Editing a nanobody against an integrase SAM-like N-terminal domain

The site poses a problem of mixed chemistry. Its helices display leucine, isoleucine, methionine and aromatic side chains, with charged residues and a loop close by. A binder has to cover the greasy surface without stranding polar groups on either side of the interface. The target is an integrase SAM-like N-terminal domain-containing protein from bacterial candidate phyla, and the binder is a nanobody (VHH).

Target sequence: MSGIMAKLMMQFKQELLLRGYSEKKVERYCIYLGLFFLWCHGSMEMFNQQMFREFLANMKNKGRSLYKIRQYRQIFRFFCLYVLRK

Starting nanobody: QVKLEESGGGLVQAGGSLRLSCAASGRTSSLFLMGWFRQTPGKERELVAAILLDSGYTHYADSVKGRFTISRDNAKSTVYLQMNSLKPEDTAVYYCAALDLVSERRYWGPGTQVTVSS

Predicted structure:
């Protein structure tokens, strides 16, 4: 394994499993994080709360539901606190 | 490197169906996620559907859920988007995207036009 993105995704998955999230929820949340990675232009500094807020603002401007936006926000906060430790 | 190529776009009447294909070639074994995005002139690309290549788990934008189905054929390194009950608002250029977490690269196809006439 050579990529920081792969390491962060693996760690994210492990932290979710340790906290008792079902495998189905873990898969869904991995897609959410992957979509964020796909949206970002690719360096470690892009993985911060400001960029998550910009991603969420973009979703809100496109009319996504508040429920879905809250789900992304919770998962991004989780990623920041327990994986990035920021 | 990975190269993505979409096919299957075209003109269709409202209520009709189309099937898009995205063939991935090159070093595809470490691809994590593939998906479809769409874009109309003057707007940013928006997610349509995504699939995790390992597990097959899928995710859809609310606007297409129940009408579109993403699927994969790992033997052909290809993902598909079956689009049913098409509406004029589905008119867009559809782009295939892929994420390789190991190489940290993102790949996009050149896009295929879908036009739904009323």
């Amino acid at each position: 394994m050579s990529g920081i993105m792969a390491k962060l995704m693996m760690q994210f998955k492990q932290e979710l499993l340790l906290r008792g999230y079902s495998e189905k929820k873990v898969e869904r949340y991995c897609i959410y994080l992957g979509l964020f990675f796909l949206w970002c232009h690719g360096s470690m500094e892009m993985f911060n709360q400001q960029m998550f807020r910009e991603f969420l603002a973009n979703m809100k401007n496109k009319g996504r539901s508040l429920y879905k936006i809250r789900q992304y926000r919770q998962i991004f906060r989780f990623f920041c606190l327990y994986v990035l430790r920021k | 490197q990975v190269k993505l190529e979409e096919s299957g776009g075209g003109l269709v009447q409202a209520g009709g169906s189309l099937r898009l294909s995205c063939a991935a070639s090159g070093r595809t074994s470490s691809l994590f996620l593939m998906g479809w995005f769409r874009q109309t002139p003057g707007k940013e690309r928006e997610l349509v559907a995504a699939i995790l290549l390992d597990s097959g788990y899928t995710h859809y934008a609310d606007s297409v859920k129940g009408r579109f189905t993403i699927s994969r054929d790992n033997a052909k390194s290809t993902v598909y988007l079956q689009m049913n009950s098409l509406k004029p608002e589905d008119t867009a250029v559809y782009y295939c995207a892929a994420l390789d977490l190991v190489s940290e690269r993102r790949y996009w196809g050149p896009g295929t036009q879908v036009t739904v006439s009323s």

Every structure and outcome here comes from computation, with no assay behind it. Residues are numbered sequentially along each chain, without an antibody numbering scheme. Each variant is compared with the parent sequence, meaning the best design so far, and replaces it only if predicted to bind better.

1. The edit p.Arg106Tyr changes a CDR3 arginine that lies against target Leu38 and His41 and hydrogen-bonds to His41 and the backbone of Leu38 and Cys40. For this edit, predicted binding is lower. Tyrosine keeps the packing and the His41 bond but loses the backbone bonds, while binder Tyr60 gains a backbone bond to target Lys68. A rigid ring may suit this spot less well than a flexible chain.

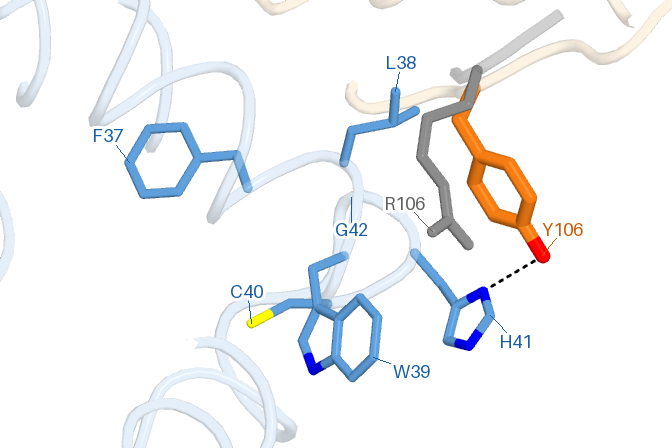
Binder edit p.Arg106Tyr beside target Phe37 through Gly42, with the old side chain gray, the new one orange and target residues blue. Throughout, dashed lines are the polar contacts of just the one model drawn; the text follows the consensus of the predictions, so the two can differ.

2. The edit p.Arg106Gln replaces the same arginine, with its links to target Leu38, Cys40 and His41. Computationally, this variant binds comparably to the parent sequence. Glutamine makes the same contacts as tyrosine did, so losing the backbone bonds cannot alone explain the previous result. A slender polar side chain seems acceptable in this setting. Arginine stays.

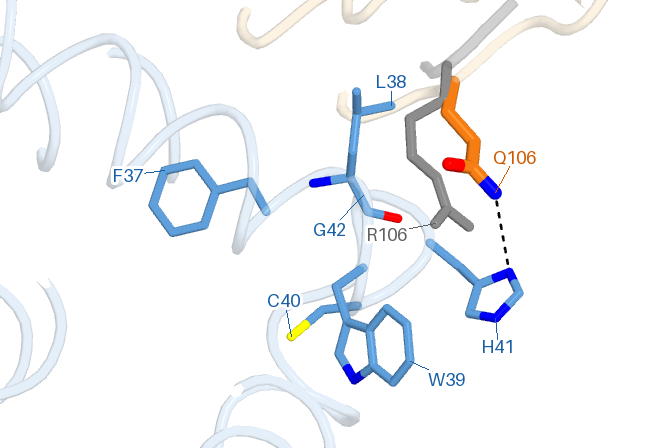
Binder edit p.Arg106Gln beside target Phe37 through Gly42.

3. The edit p.Tyr57Phe removes the hydroxyl from a CDR2 ring that rests on target Lys24, Glu27, Arg28 and Ile31. The predicted call is that it enhances binding. Phenylalanine touches the same residues. The ring probably does the useful work, against isoleucine and the hydrocarbon stems of the charged side chains, whereas a hydroxyl with no target partner may be costly to strip of water. Phe57 enters the parent sequence.

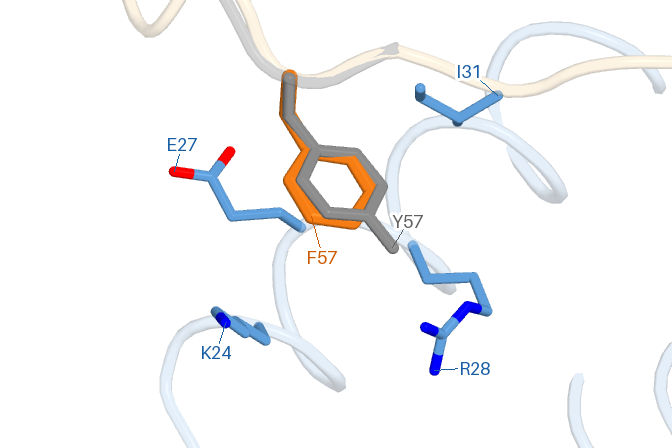
Binder edit p.Tyr57Phe with target Lys24, Glu27, Arg28 and Ile31.

4. The edit p.Ser103Arg alters a CDR3 serine that has no consistent contact with the target. With it, predicted affinity rises. Arginine makes no lasting contact either, but binder Leu99 gains packing on target Leu38, and binder Arg106 shifts its hydrogen bonds toward target Leu38 and His41. The benefit may come indirectly through loop shape, though the contacts do not establish this. Arg103 is carried forward.

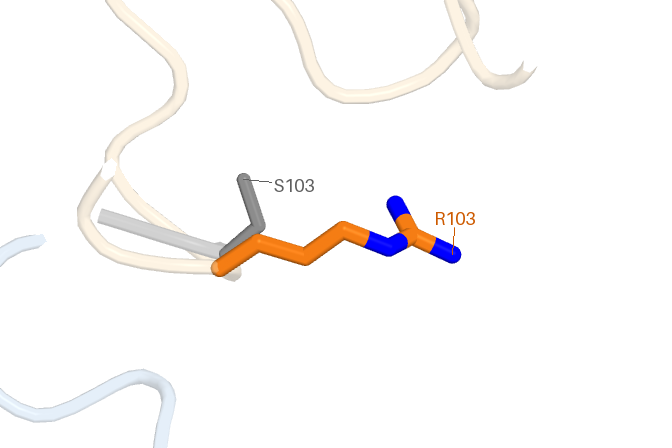
Binder edit p.Ser103Arg, with no target residue near enough to draw.

5. The edit p.Glu104Ala shortens a CDR3 glutamate that touches target Met5 and hydrogen-bonds to the backbone of Ile4 and Met5. For this edit, predicted binding is higher. Those bonds disappear, but Ala104 and binder Leu99 both reach target Met44, and binder Arg106 bonds to the backbone of target Phe37 and Cys40. Removing a charged group plausibly lets CDR3 settle against the methionine, outweighing some packing lost elsewhere. Ala104 joins the parent sequence.

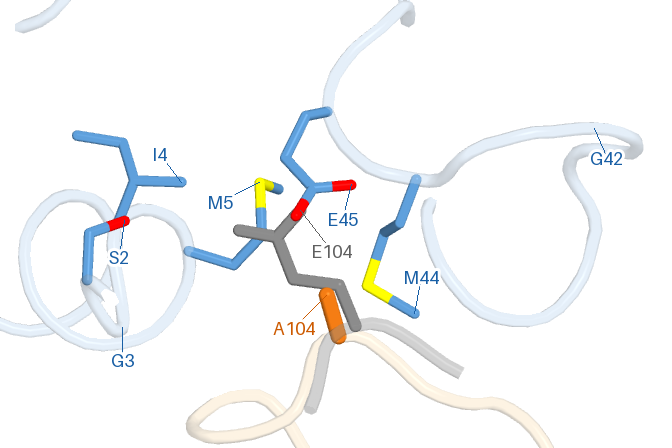
Binder edit p.Glu104Ala with target Ser2 through Met5, Gly42, Met44 and Glu45.

6. The edit p.Leu99Tyr replaces a CDR3 leucine nestled among target Gly34, Phe37, Leu38 and Met44. Computationally, this variant binds much less favorably than the parent sequence. Tyrosine retains Phe37 and Leu38 and bonds to the Gly42 backbone, but leaves Gly34 and Met44. Binder Leu101 also loses its backbone bond to target Ala6, and binder Ala104 parts from Met44. The larger ring appears to displace the loop.

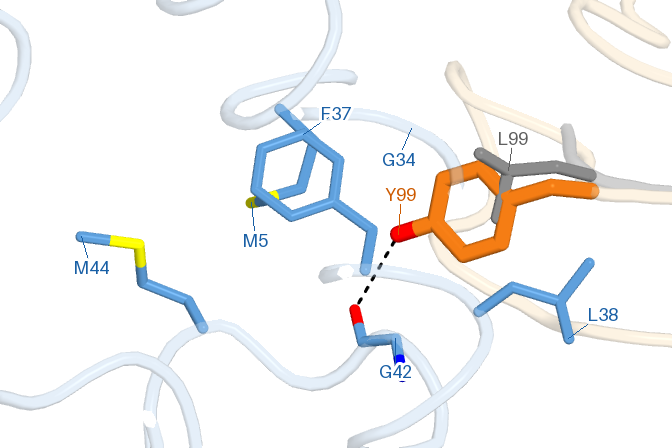
Binder edit p.Leu99Tyr with target Met5, Gly34, Phe37, Leu38, Gly42 and Met44.

7. The edit p.Leu52Ile moves the branch point of a CDR2 side chain that lies on target Glu27 and Ile31. The predicted call is that binding is essentially unchanged. Isoleucine covers the same residues, suggesting that either shape supplies enough hydrocarbon surface here. The parent sequence keeps leucine.

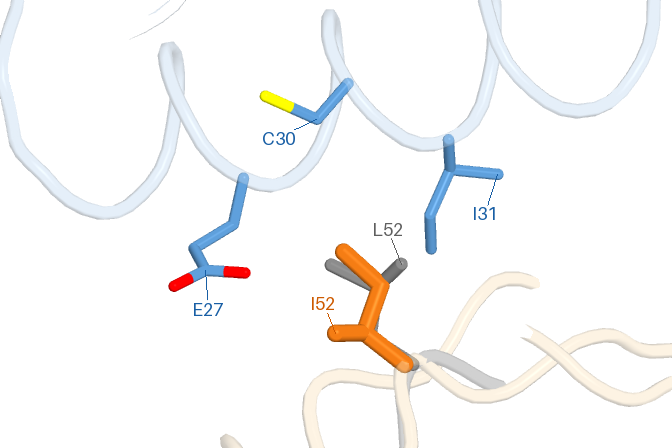
Binder edit p.Leu52Ile with target Glu27, Cys30 and Ile31.

8. The edit p.Val102Leu lengthens a CDR3 valine that only grazes target Gly3 and Ala6. With it, predicted affinity stays about where it was. Leu102 forms a backbone-to-backbone hydrogen bond with Gly3, but at the interface edge such a bond may merely replace one with water. Valine remains.

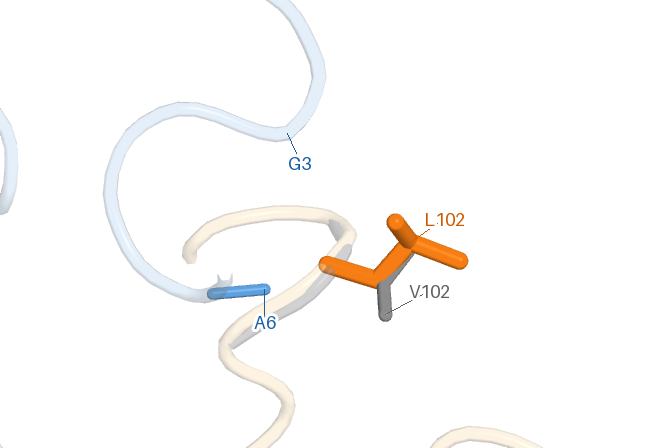
Binder edit p.Val102Leu with target Gly3 and Ala6.

9. The edit p.Leu99Arg puts a charge in place of the leucine that contacts target Gly34, Phe37, Leu38 and Met44. For this edit, predicted binding is much lower. Arginine lies along target Met5, Phe37 and Leu38 and bonds to the Phe37 backbone, but both it and binder Ala104 miss Met44. That hydrogen bond probably cannot repay the cost of fitting a long, charged side chain into a nonpolar patch.

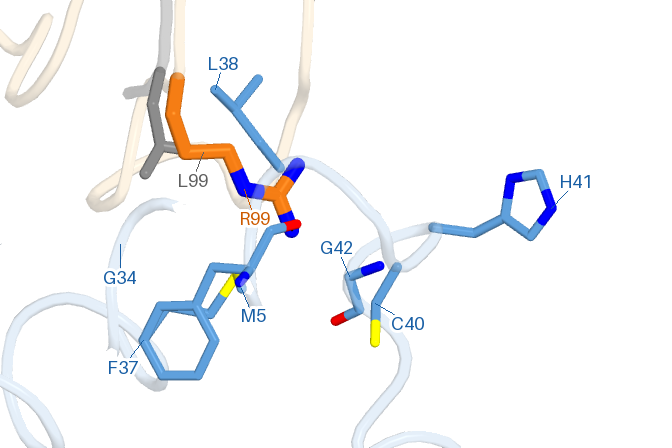
Binder edit p.Leu99Arg with target Met5, Gly34, Phe37, Leu38 and Cys40 through Gly42.

10. The edit p.Leu99Ser puts a small polar residue in that same seat among target Gly34, Phe37, Leu38 and Met44. Computationally, this variant binds far less favorably than the parent sequence. Serine only brushes Leu38, and the binder's Leu101 bond to target Ala6 and Ala104 contact with target Met44 are lost. Since larger, charged and smaller replacements all fare badly, the patch seems to need both leucine's size and its nonpolar character.

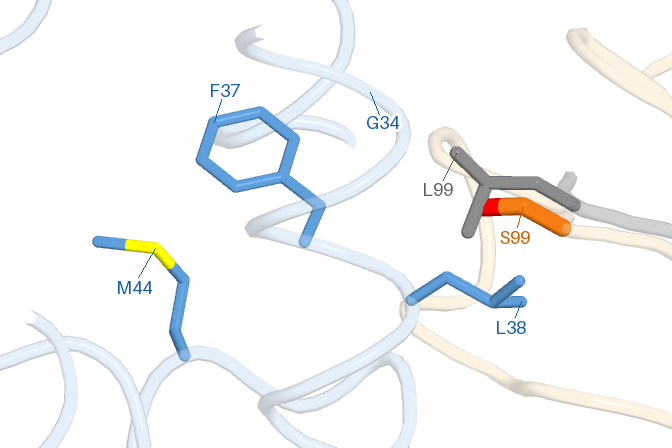
Binder edit p.Leu99Ser with target Gly34, Phe37, Leu38 and Met44.

11. The edit p.Ala104Trp enlarges the CDR3 alanine that sits against target Met44. The predicted call is that it sharply reduces binding. Tryptophan reaches target Met1, Met5 and Phe37 instead, while binder Leu99 loses Met44 and binder Leu101 loses its bond to target Ala6. Together with the glutamate result, this suggests that a small side chain here lets the rest of the loop seat properly.

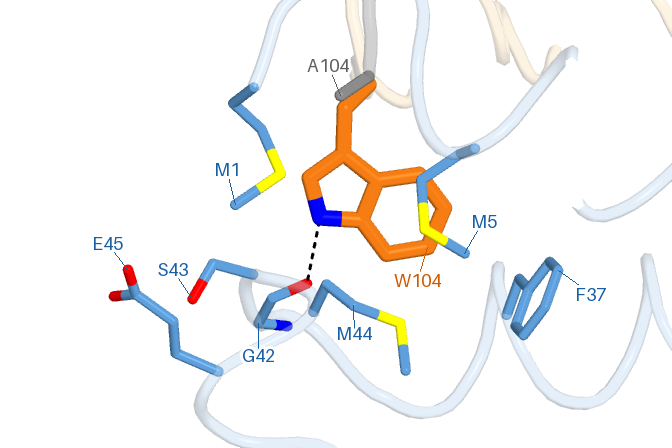
Binder edit p.Ala104Trp with target Met1, Met5, Phe37 and Gly42 through Glu45.

12. The edit p.Ser55Gly removes a CDR2 side chain that hydrogen-bonds to target Glu27. With it, predicted affinity falls steeply. Glycine holds no regular contact, and CDR3 also loses its hold on target Met44 and its backbone bond to Ala6. The serine hydroxyl probably gives the carboxylate a well-placed partner, and glycine may loosen the loop as well.

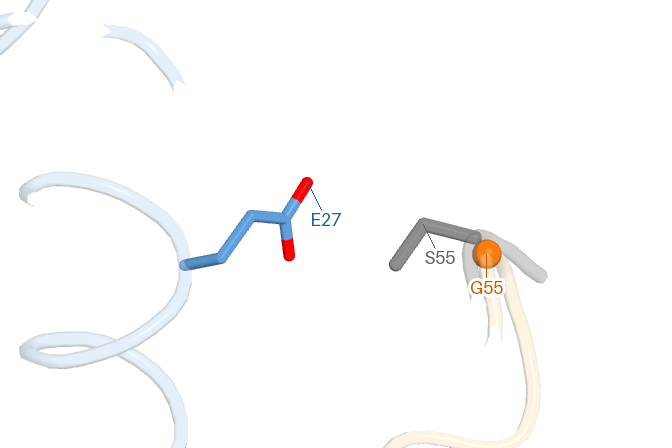
Binder edit p.Ser55Gly with target Glu27.

13. The edit p.Ser55Tyr moves the hydroxyl that bonds to target Glu27 onto a long aromatic side chain. For this edit, predicted binding is far lower. Tyrosine only skims target Lys13 and Glu27, without the hydrogen bond, and nearby binder Phe57 loses target Arg28 and Ile31. A hydroxyl apparently helps only at the right reach, and the ring may crowd CDR2 out of place.

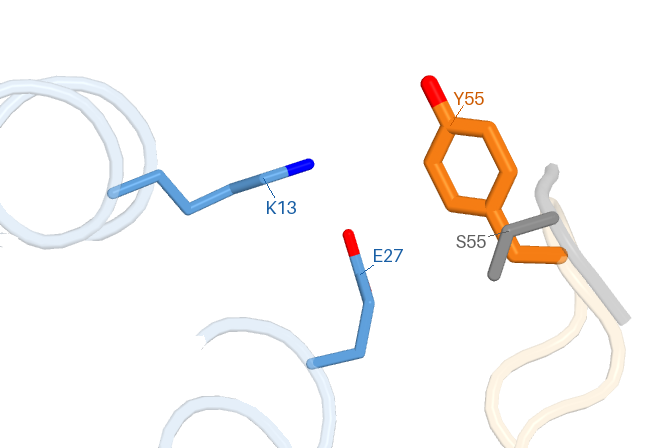
Binder edit p.Ser55Tyr with target Lys13 and Glu27.

14. The edit p.Val102Met gives a longer, flexible side chain to the CDR3 position that lightly touches target Gly3 and Ala6. Computationally, this variant binds about as well as the parent sequence. Methionine sits more fully against both residues, but these small partners probably offer little surface to bury. Valine is retained.

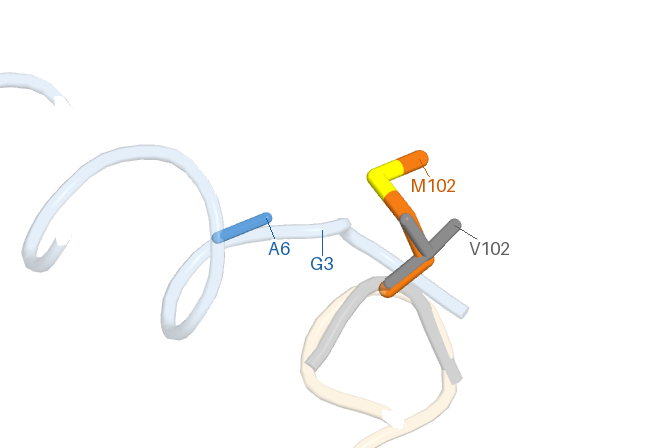
Binder edit p.Val102Met with target Gly3 and Ala6.

15. The edit p.Ala98Gly removes a methyl group from a CDR3 residue in marginal contact with target Leu38. The predicted call is that it makes no real difference to binding. Glycine is just as marginal, so the methyl seems to contribute little to the interface. Alanine stays.

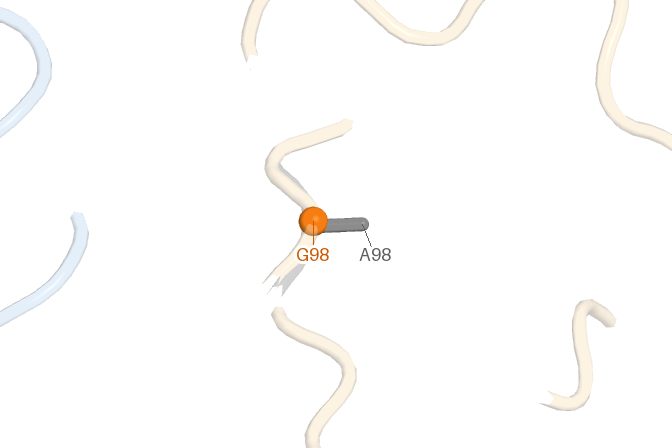
Binder edit p.Ala98Gly, with no target residue near enough to draw.

16. The edit p.Ala97Asn places an amide at the base of CDR3, where alanine meets target Leu38. With it, predicted affinity falls sharply. Asparagine still touches Leu38, but binder Leu99 loses target Phe37 and Met44, and binder Leu101 loses its bond to target Ala6. A larger, polar group probably fits poorly against the leucine and shifts the loop beyond it.

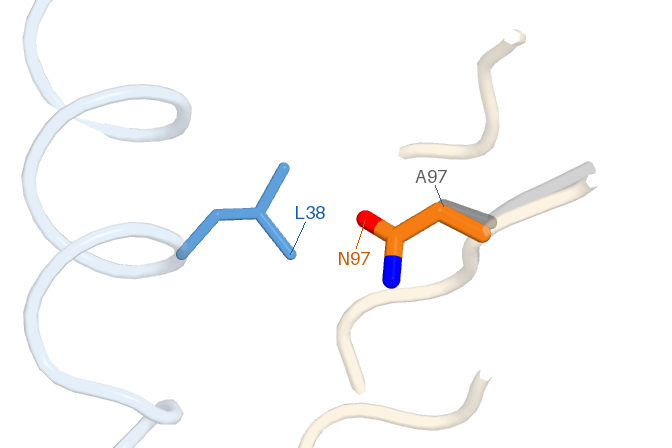
Binder edit p.Ala97Asn with target Leu38.

17. The edit p.Arg106Tyr returns in the current parent sequence, where arginine lies on target Leu38, Cys40 and Met44 and bonds to the backbone of Phe37, Cys40 and Gly42. For this edit, predicted binding is much lower. Tyrosine touches and bonds to His41 alone, while binder Ala97 loses target Leu38 and binder Leu99 and Ala104 lose target Met44. The penalty exceeds that in the first variant, plausibly because arginine now supports a more extensive network.

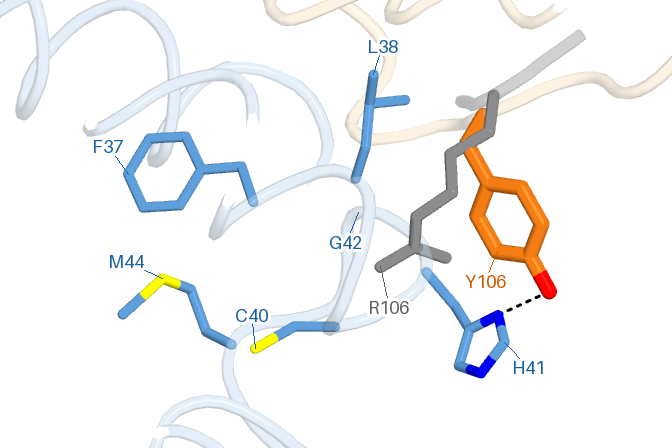
Binder edit p.Arg106Tyr with target Phe37, Leu38, Cys40 through Gly42 and Met44.

The best design overall is the fifth variant, which carries p.Tyr57Phe, p.Ser103Arg and p.Glu104Ala. It is predicted to bind far better than the starting nanobody, and its interface is modelled with confidence.

Final nanobody: QVKLEESGGGLVQAGGSLRLSCAASGRTSSLFLMGWFRQTPGKERELVAAILLDSGFTHYADSVKGRFTISRDNAKSTVYLQMNSLKPEDTAVYYCAALDLVRARRYWGPGTQVTVSS

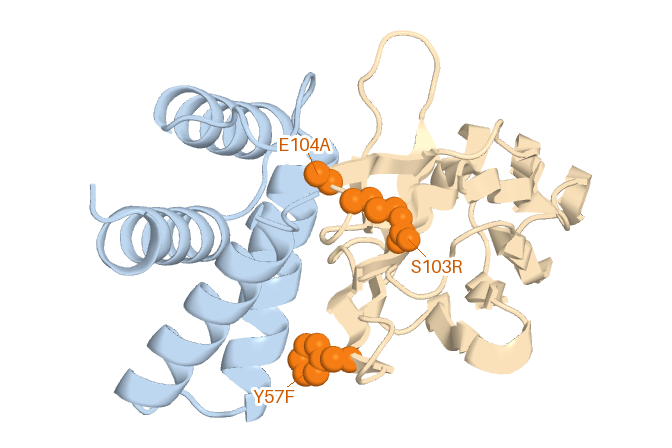
The whole final complex, with the target pale blue, the binder pale orange and the side chains that differ from the start as orange spheres.

The predictions favor a compact, largely nonpolar CDR3 over target Phe37, Leu38 and Met44. In the binder, that means leucine at 99 and small alanines at 97 and 104, with Leu101 lying on target Met5, Ala6 and Met9 and bonding to the Ala6 backbone. Binder Arg106 ties into the target backbone from Phe37 to Gly42. Glutamine is tolerated there in the starting design but is untested in the final one. Arginine is favored at binder position 103, for reasons the contacts leave unclear.

Around target Glu27 and Ile31, the predictions favor phenylalanine at binder position 57, leucine or isoleucine at 52, and serine at 55 as a short hydrogen-bond donor. Binder positions 98 and 102 accept the modest changes tried, without predicted gain.

The changes to avoid are bulky rings at binder positions 55, 99, 104 and 106, polar or charged side chains at 97, 99 and 104, and loss of the Ser55 hydroxyl. An added contact is a poor guide on its own, because the predictions favor side chains that preserve the fit of the whole loop, especially against target Met44 and Ala6.